The target is a cysteine methyltransferase from Actinomycetes, possibly a single domain of it.

Target sequence: MTGPSADVDEAVFDAVEAIPPGRVSTYGAIGRLVGVGPRRVARALSQGGAAVPWYRVVRADGTAAEPVRVRQLELLASEGVPVRGNRVDLAAVGWPDPGR

Starting minibinder: MLEKLEKIAEKALETGDYNKAINEAEDLIDEEFGEEFEFDKSELDNFFIDFFAFLQYLKEKKELGISKKELKKIYKKIKKFAKKEFKRIIKKQ

A model of the two together, with the target as the first chain:
């Protein structure tokens, strides 16, 4: 029997890969798609997220995680995501769209 | 909780095994909180998210050849901010 940890990691990676360029999601939003909490999403990305657009996932308040802030904001800016300080405007570029 | 997370990170700095540290941290957080708690605060989730991002950051820097001396400097600065932030978050409870 495969451990649930590996299945969740793959589901997180799939959900993150689905984020369109120029759009941004949150750890909580990805978690809701997968059925886990935001901490579990962050754990999955910390272990194997280099192969997926991990930088399109920010904290619920739109901020980049402190240790990766510079790199994350640079990658987001390269995709045309408006960034103010270390905060993205989730109302403008948030994915999935909250209304539907 | 914070002291246990600090020990996990410090062990990772010594051993270089950040994947193990990530797993241990998740287990600890799940044991202590288990599920969405009544705090109803994204700030606590953000704290734990930052902790995982920090471990990933150290892992990447080690792989790029950044000296252990420099990694320890980074850790000490983050630890100081993390202690202050955690106390602030818990105090609002």
């Amino acid at each position: 029997m495969t451990g649930p940890s590996a299945d969740v990691d793959e589901a997180v990676f799939d959900a993150v890969e689905a984020i369109p360029p120029g759009r941004v999601s949150t750890y909580g939003a990805i978690g809701r798609l997968v059925g886990v909490g935001p901490r579990r999403v962050a754990r999955a990305l910390s272990q194997g997220g280099a192969a997926v657009p991990w930088y399109r996932v920010v904290r619920a308040d739109g901020t980049a995680a402190e240790p990766v802030r510079v790199r994350q904001l640079e990658l987001l800016a390269s995709e045309g995501v408006p960034v103010r300080g270390n905060r993205v405007d989730l109302a403008a570029v948030g994915w999935p769209d909250p209304g539907r | 909780m914070l002291e246990k997370l600090e020990k996990i990170a410090e062990k990772a700095l010594e051993t270089g095994d950040y994947n193990k540290a990530i797993n241990e941290a998740e287990d600890l957080i799940d044991e202590e909180f288990g599920e969405e708690f009544e705090f109803d605060k994204s700030e606590l989730d953000n704290f734990f998210i930052d902790f995982f991002a920090f471990l990933q950051y150290l892992k990447e820097k080690k792989e790029l050849g950044i000296s252990k001396k420099e990694l320890k400097k980074i850790y000490k600065k983050i630890k100081k901010f993390a202690k202050k932030e955690f106390k602030r978050i818990i105090k609002k409870q």

Every structure and outcome below is a computed prediction, and none comes from an experiment.

The first mutant carries K59Y on the binder's helix 3 and is predicted to bind more weakly than the starting design. The lysine only grazes target S46 and Q47, and the tyrosine version cannot be placed reliably on the target. A rigid ring may suit this polar edge less well than a flexible amine.

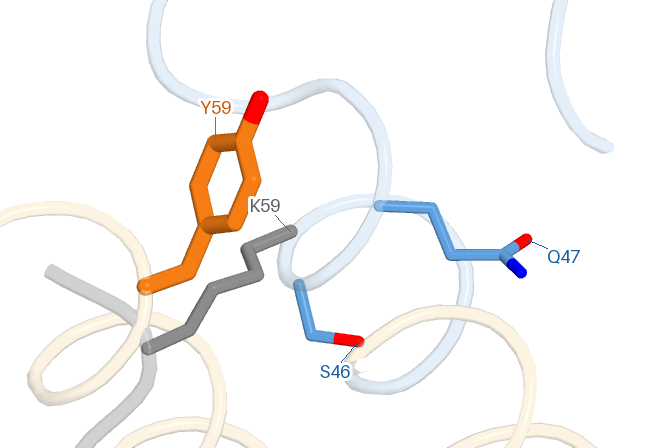
K59Y beside target S46 and Q47, with the old side chain in gray, the new one in orange and target residues in blue. Dashes in these pictures mark polar contacts in a single prediction; the description keeps to bonds found in a majority of the models.

Pairing I49Q with A53E is expected to hurt. In the starting design, still the current lead, binder I49 rests against target Y27 and A42, and binder A53 against target P67. The mutant has no dependable binding geometry. Both substitutions put polar groups on largely nonpolar surfaces, a plausible cost, though either could be responsible.

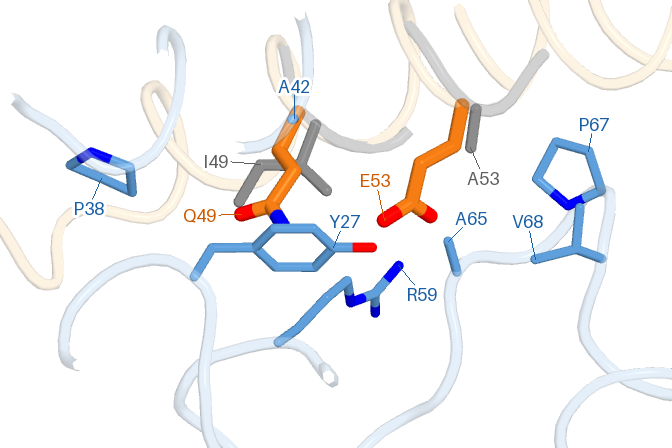
I49Q and A53E laid onto the earlier design's pose, near target Y27, A42 and P67.

F54I is predicted to impair binding. Binder F54 lies against target P67, and aromatic faces often pair well with proline rings. Where the isoleucine would sit is uncertain, but the result suggests that being hydrophobic is not enough here.

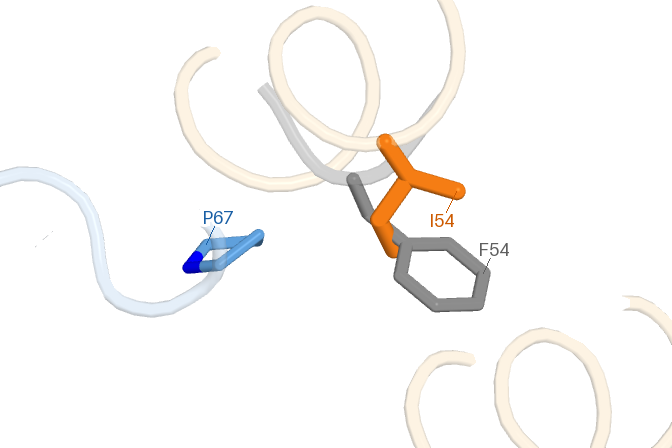
F54I next to target P67.

With I49V, the design is expected to be a weaker binder. Valine is just one carbon smaller than isoleucine, yet no trustworthy complex emerges. The full length of binder I49 may be needed to reach target Y27 and A42.

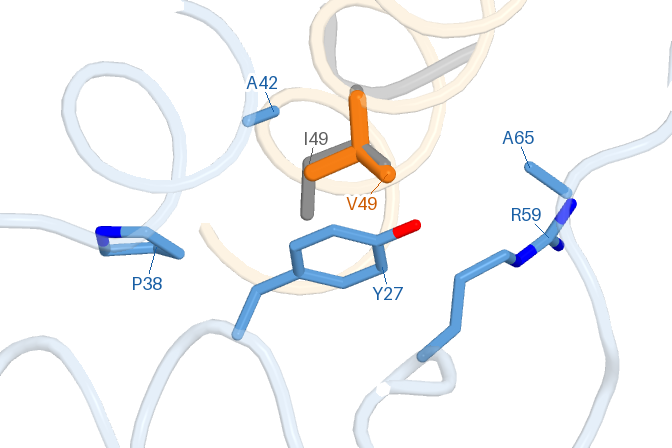
I49V among target Y27, P38, A42 and R59.

On helix 2, I22V and E26L together are predicted to weaken binding. Binder I22 sits against target R43, S46 and Q47, and binder E26 also leans on R43. The mutant's placement is unresolved. Shortening I22 could loosen the fit, or leucine could be awkward beside the arginine, and the pair does not separate these possibilities.

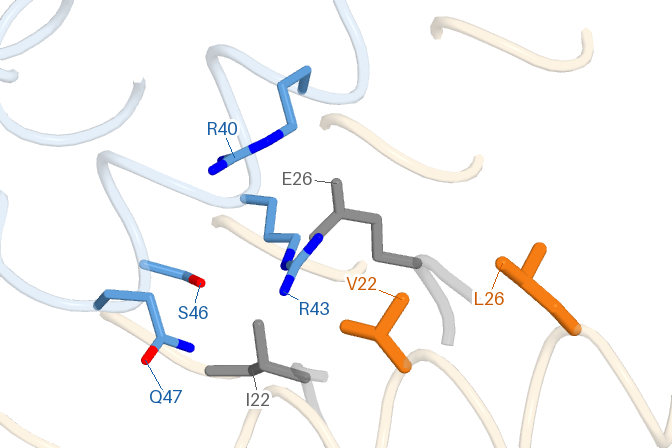
I22V and E26L near target R43, S46 and Q47.

The D50W mutant is predicted to bind more weakly. In the current lead, D50 on helix 3 forms a salt bridge with target R59. Tryptophan cannot supply that negative charge and needs far more room. Either may matter, although there is no reliable model of the mutant complex to check.

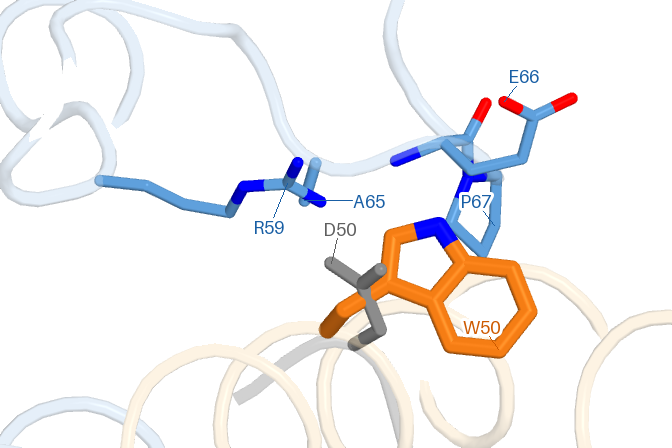
D50W laid onto the earlier design's pose, with target R59, A65, E66 and P67.

Combining N46D, D50Y and A53Y is also expected to hurt. Binder N46 and D50 both touch target R59, while binder A53 meets target P67. The new contacts cannot be read with confidence. An acid at position 46 might in principle pair with R59, but it apparently does not offset removing D50 and adding two large rings.

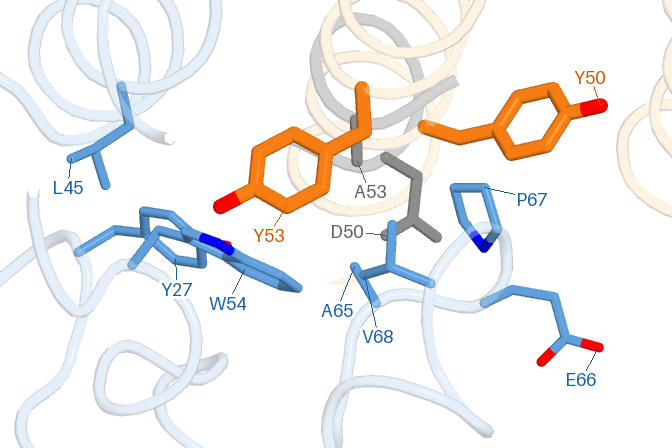
A53Y and D50Y near target Y27, W54, E66 and P67.

F48Q is predicted to impair binding. Binder F48, on helix 3, lies against target R39, and an aromatic ring is a good partner for an arginine's flat, charged tip. Glutamine probably offers less support, though this mutant also lacks a well-defined position on the target.

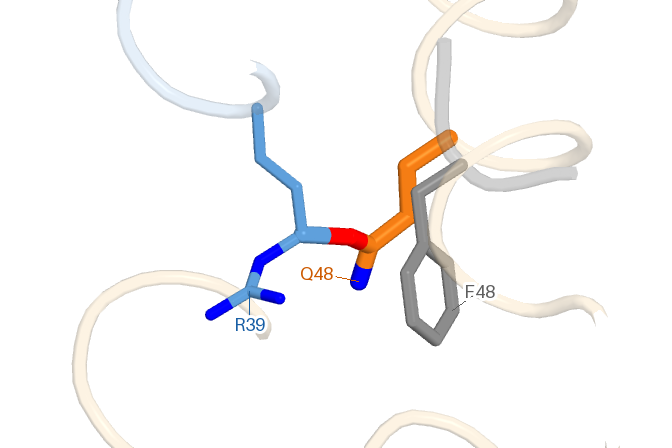
F48Q beside target R39.

D40E together with D45T is predicted to improve binding, and this mutant becomes the current lead. In the binder's loop, D40 has no consistent partner, whereas the longer E40 forms a salt bridge with target R32 and touches G28 and A60. On helix 3, T45 keeps the contact with target P38 but gives up the aspartate's salt bridge to R39.

Binder D30 and E38 now pair with that arginine, while binder A53 loses touch with target P67. The gain may come from a better arrangement of acids around the target's arginines, but neither substitution can be credited alone.

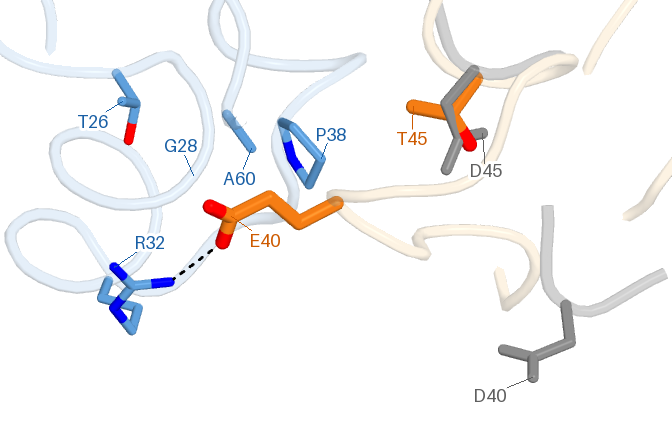
D40E and D45T near target G28, R32, P38 and A60, with the old binder laid onto the new pose.

Adding E26A is expected to help, and it is carried forward. In the lead it replaces, binder E26 forms a salt bridge with target R39 and touches R43. Alanine keeps only the R43 contact.

Elsewhere, binder I49 gains target R59 and binder A53 gains P67 and V68, while binder F52 and Y57 lose R39 and V68, respectively. A small residue may let the helices settle differently, and the salt bridge may be dispensable because other binder acids already serve R39.

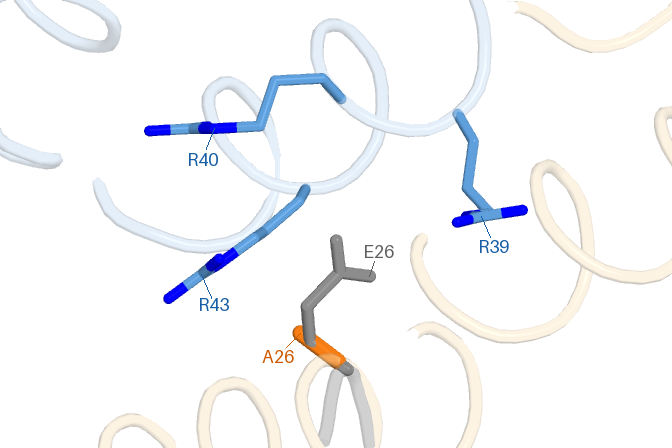
E26A with target R39, R40 and R43.

The mutant with F37N, F48H and F54Y is expected to be a weaker binder than the current lead. Loop position 37 has no stable target contact either way, binder H48 still meets target R39, and binder Y54 still meets P67. The shifts lie elsewhere: binder I49, A53 and K77 lose target R59, V68 and E66, respectively, while binder F81 gains E66. More polar rings may seat the binder less well, but no single cause is isolated.

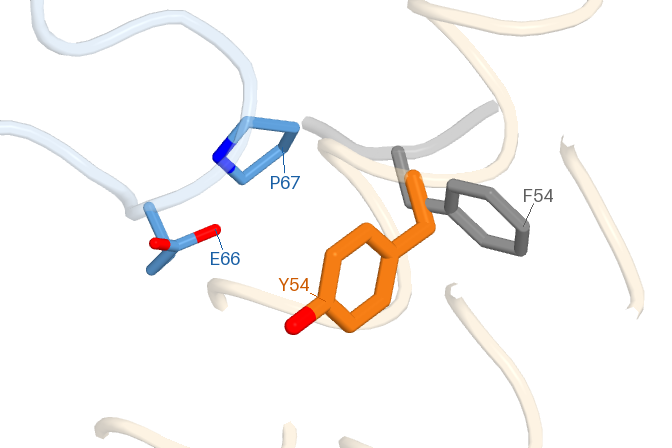
F54Y beside target E66 and P67.

Changing the loop with E35H, E38R and E40N is predicted to impair binding severely. In the current lead, binder E35 just brushes target R39, E38 forms a salt bridge with it, and E40 forms one with target R32. None of the replacements holds a lasting contact, and binder K77 and I78 also lose their packing around target E66. Removing acids and adding a positive charge probably suits this arginine-rich surface poorly.

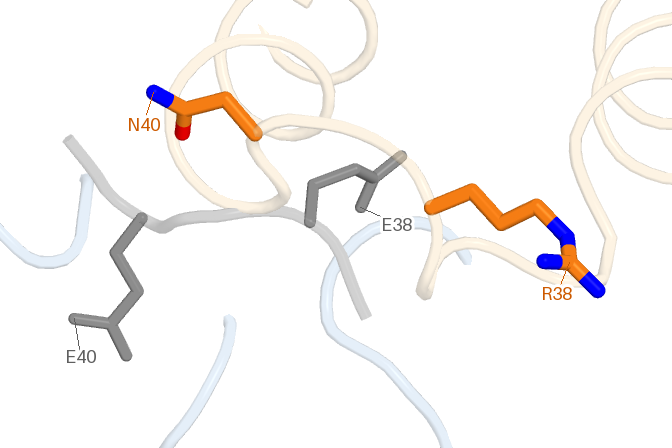
E40N and E38R, with the old binder laid onto the new pose and no target residue close enough to draw.

F39D on its own is predicted to bind far more weakly. Binder F39 is a loop residue with no regular target partner, and the mutant yields no credible complex, so the contacts do not explain the drop.

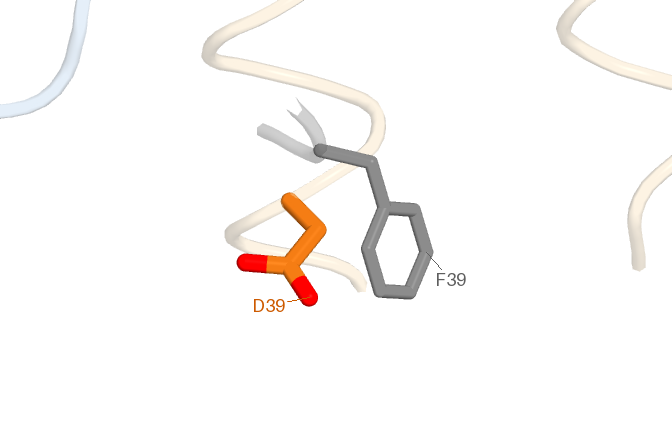
F39D laid onto the earlier design's pose, with no target residue close enough to draw.

I22A, D50W and I78F in combination are expected to hurt badly. In the current lead, binder I22 touches target S46 and Q47, and I78 on helix 4 touches target E66 and P67. Binder D50 both pairs with target R59 and hydrogen-bonds to the backbone of E66. The mutant cannot be positioned with any certainty. D50W is a likely contributor, given its earlier result alone, but the others may add to the loss.

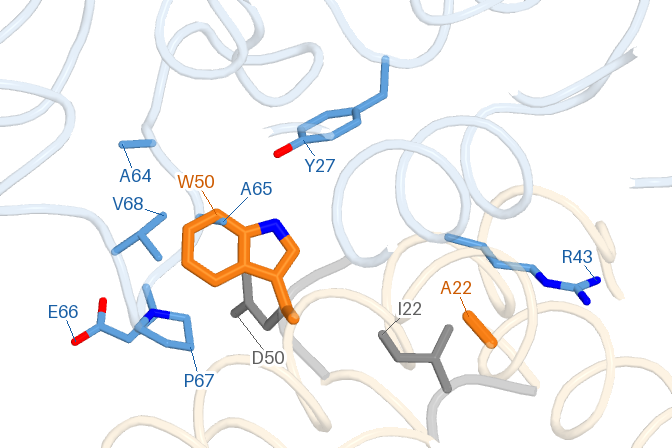
D50W and I22A laid onto the earlier design's pose, near target Y27, R43, E66 and P67.

A mutant combining F39D, Q56M and F81K is predicted to bind more tightly and takes over as the current lead. On helix 3, Q56 touches target S46, while M56 keeps that contact and also reaches target W54. Binder positions 39 and 81 have no persistent target contact before or after, and binder E40 loses target G28.

A flexible, nonpolar methionine against tryptophan is an appealing explanation, but Q56M is never tried alone. Nor do the contacts reveal why F39D, so damaging by itself, is tolerated in this company.

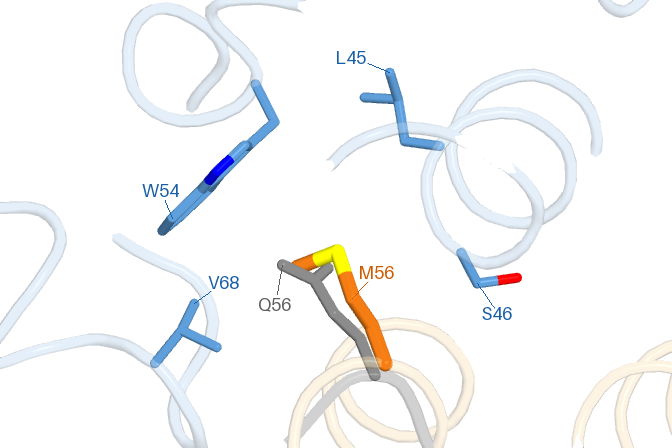
Q56M among target L45, S46, W54 and V68.

E40G is predicted to leave binding about the same, so the current lead keeps E40. The glutamate forms a salt bridge with target R32 and touches P38 and A60, whereas glycine only skims the latter two. Binder E38 also loses target G37. The R32 bridge thus appears to add little here, perhaps because exposed charges are nearly as well satisfied by water.

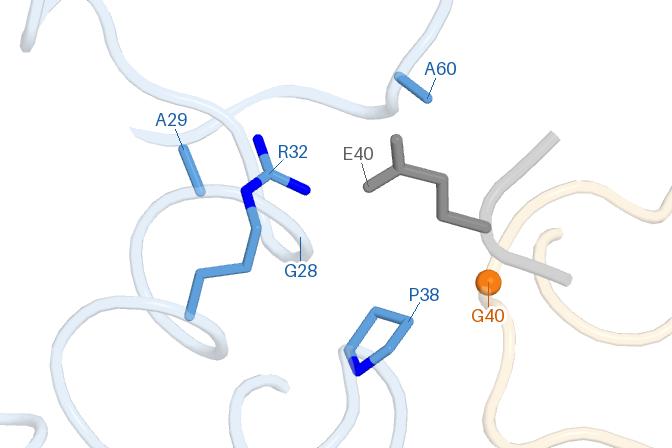
E40G near target R32, P38 and A60.

Together, E40D and F52L are expected to hurt. The shorter D40 loses its hold on target R32, P38 and A60. On helix 3, L52 keeps the phenylalanine's contacts with target A42 and R43 and adds S46.

Binder N19 gains a backbone hydrogen bond with target Q47, but binder A26, E38 and I49 lose target R43, G37 and A42, respectively, and binder K81 comes near the like-charged target R59. Since glycine is tolerated at position 40, F52L is the likelier cause, though it is not isolated.

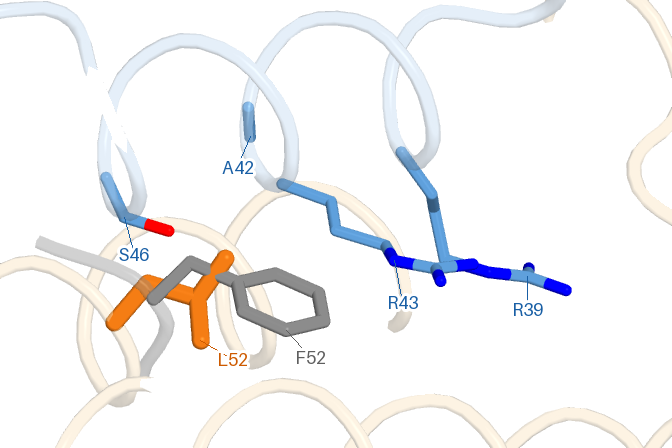
F52L with target R39, A42, R43 and S46.

With I29Y, I49F and K77R, the design is expected to be a much weaker binder. Binder Y29 still touches target R39, and F49 adds target P38 to the isoleucine's contacts with Y27, A42 and R59. Binder R77 keeps the salt bridge to target E66 but no longer nestles against it. Meanwhile, binder D50 loses target A65 and sits close to the negative charge of E66. The larger side chains may disturb the fit around D50, even though most contacts survive.

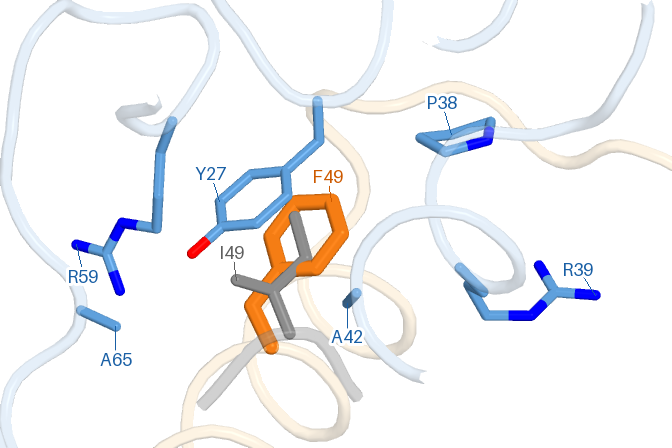
I49F among target Y27, P38, A42 and R59.

The best design overall carries E26A, F39D, D40E, D45T, Q56M and F81K. It is predicted to bind far more tightly than the starting design, and its interface is modelled with confidence.

Final sequence: MLEKLEKIAEKALETGDYNKAINEAADLIDEEFGEEFEDEKSELTNFFIDFFAFLMYLKEKKELGISKKELKKIYKKIKKKAKKEFKRIIKKQ

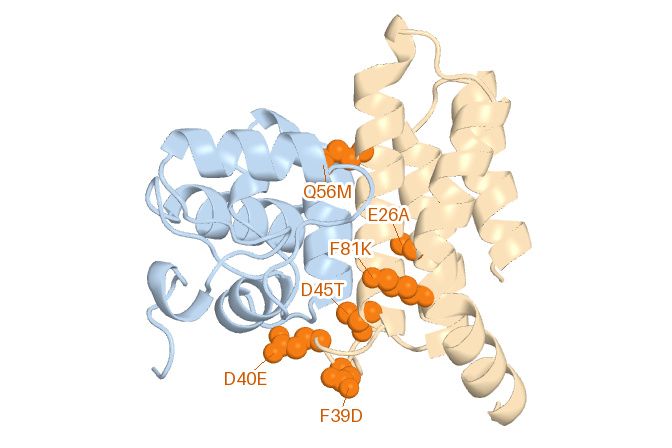
The whole final complex, with the target in pale blue, the binder in pale orange and side chains that differ from the start as orange spheres.

Against this target, the predictions favor a closely fitted nonpolar face on the binder's helix 3. That means isoleucine at 49 against target Y27 and A42, and phenylalanines at 48, 52 and 54 against target R39, R43 and P67, respectively. Single substitutions support I49, F48 and F54. The case for F52, a small A53 beside target P67, T45 on target P38 and M56 on target W54 rests on combined changes. On helix 2, alanine is preferred at 26, while I22 and the hydrogen-bonding N23 meet the target around Q47. Binder K59, preferred over tyrosine, hydrogen-bonds to the target backbone nearby.

Around that face, the predictions favor acids opposite the target's arginines: binder D50 for target R59, and binder D30 and E38 for target R39. The bridge from binder E40 to target R32 looks optional. On helix 4, binder K77 and I78 cover target E66 and P67.

The changes to avoid are bulky rings in place of D50, shorter or more polar residues at the nonpolar contacts of helix 3, probably a larger residue at 49, and stripping several acids from the loop at once. Binder position 39 calls for care, since its aspartate is predicted to be acceptable only alongside the substitutions that accompany it.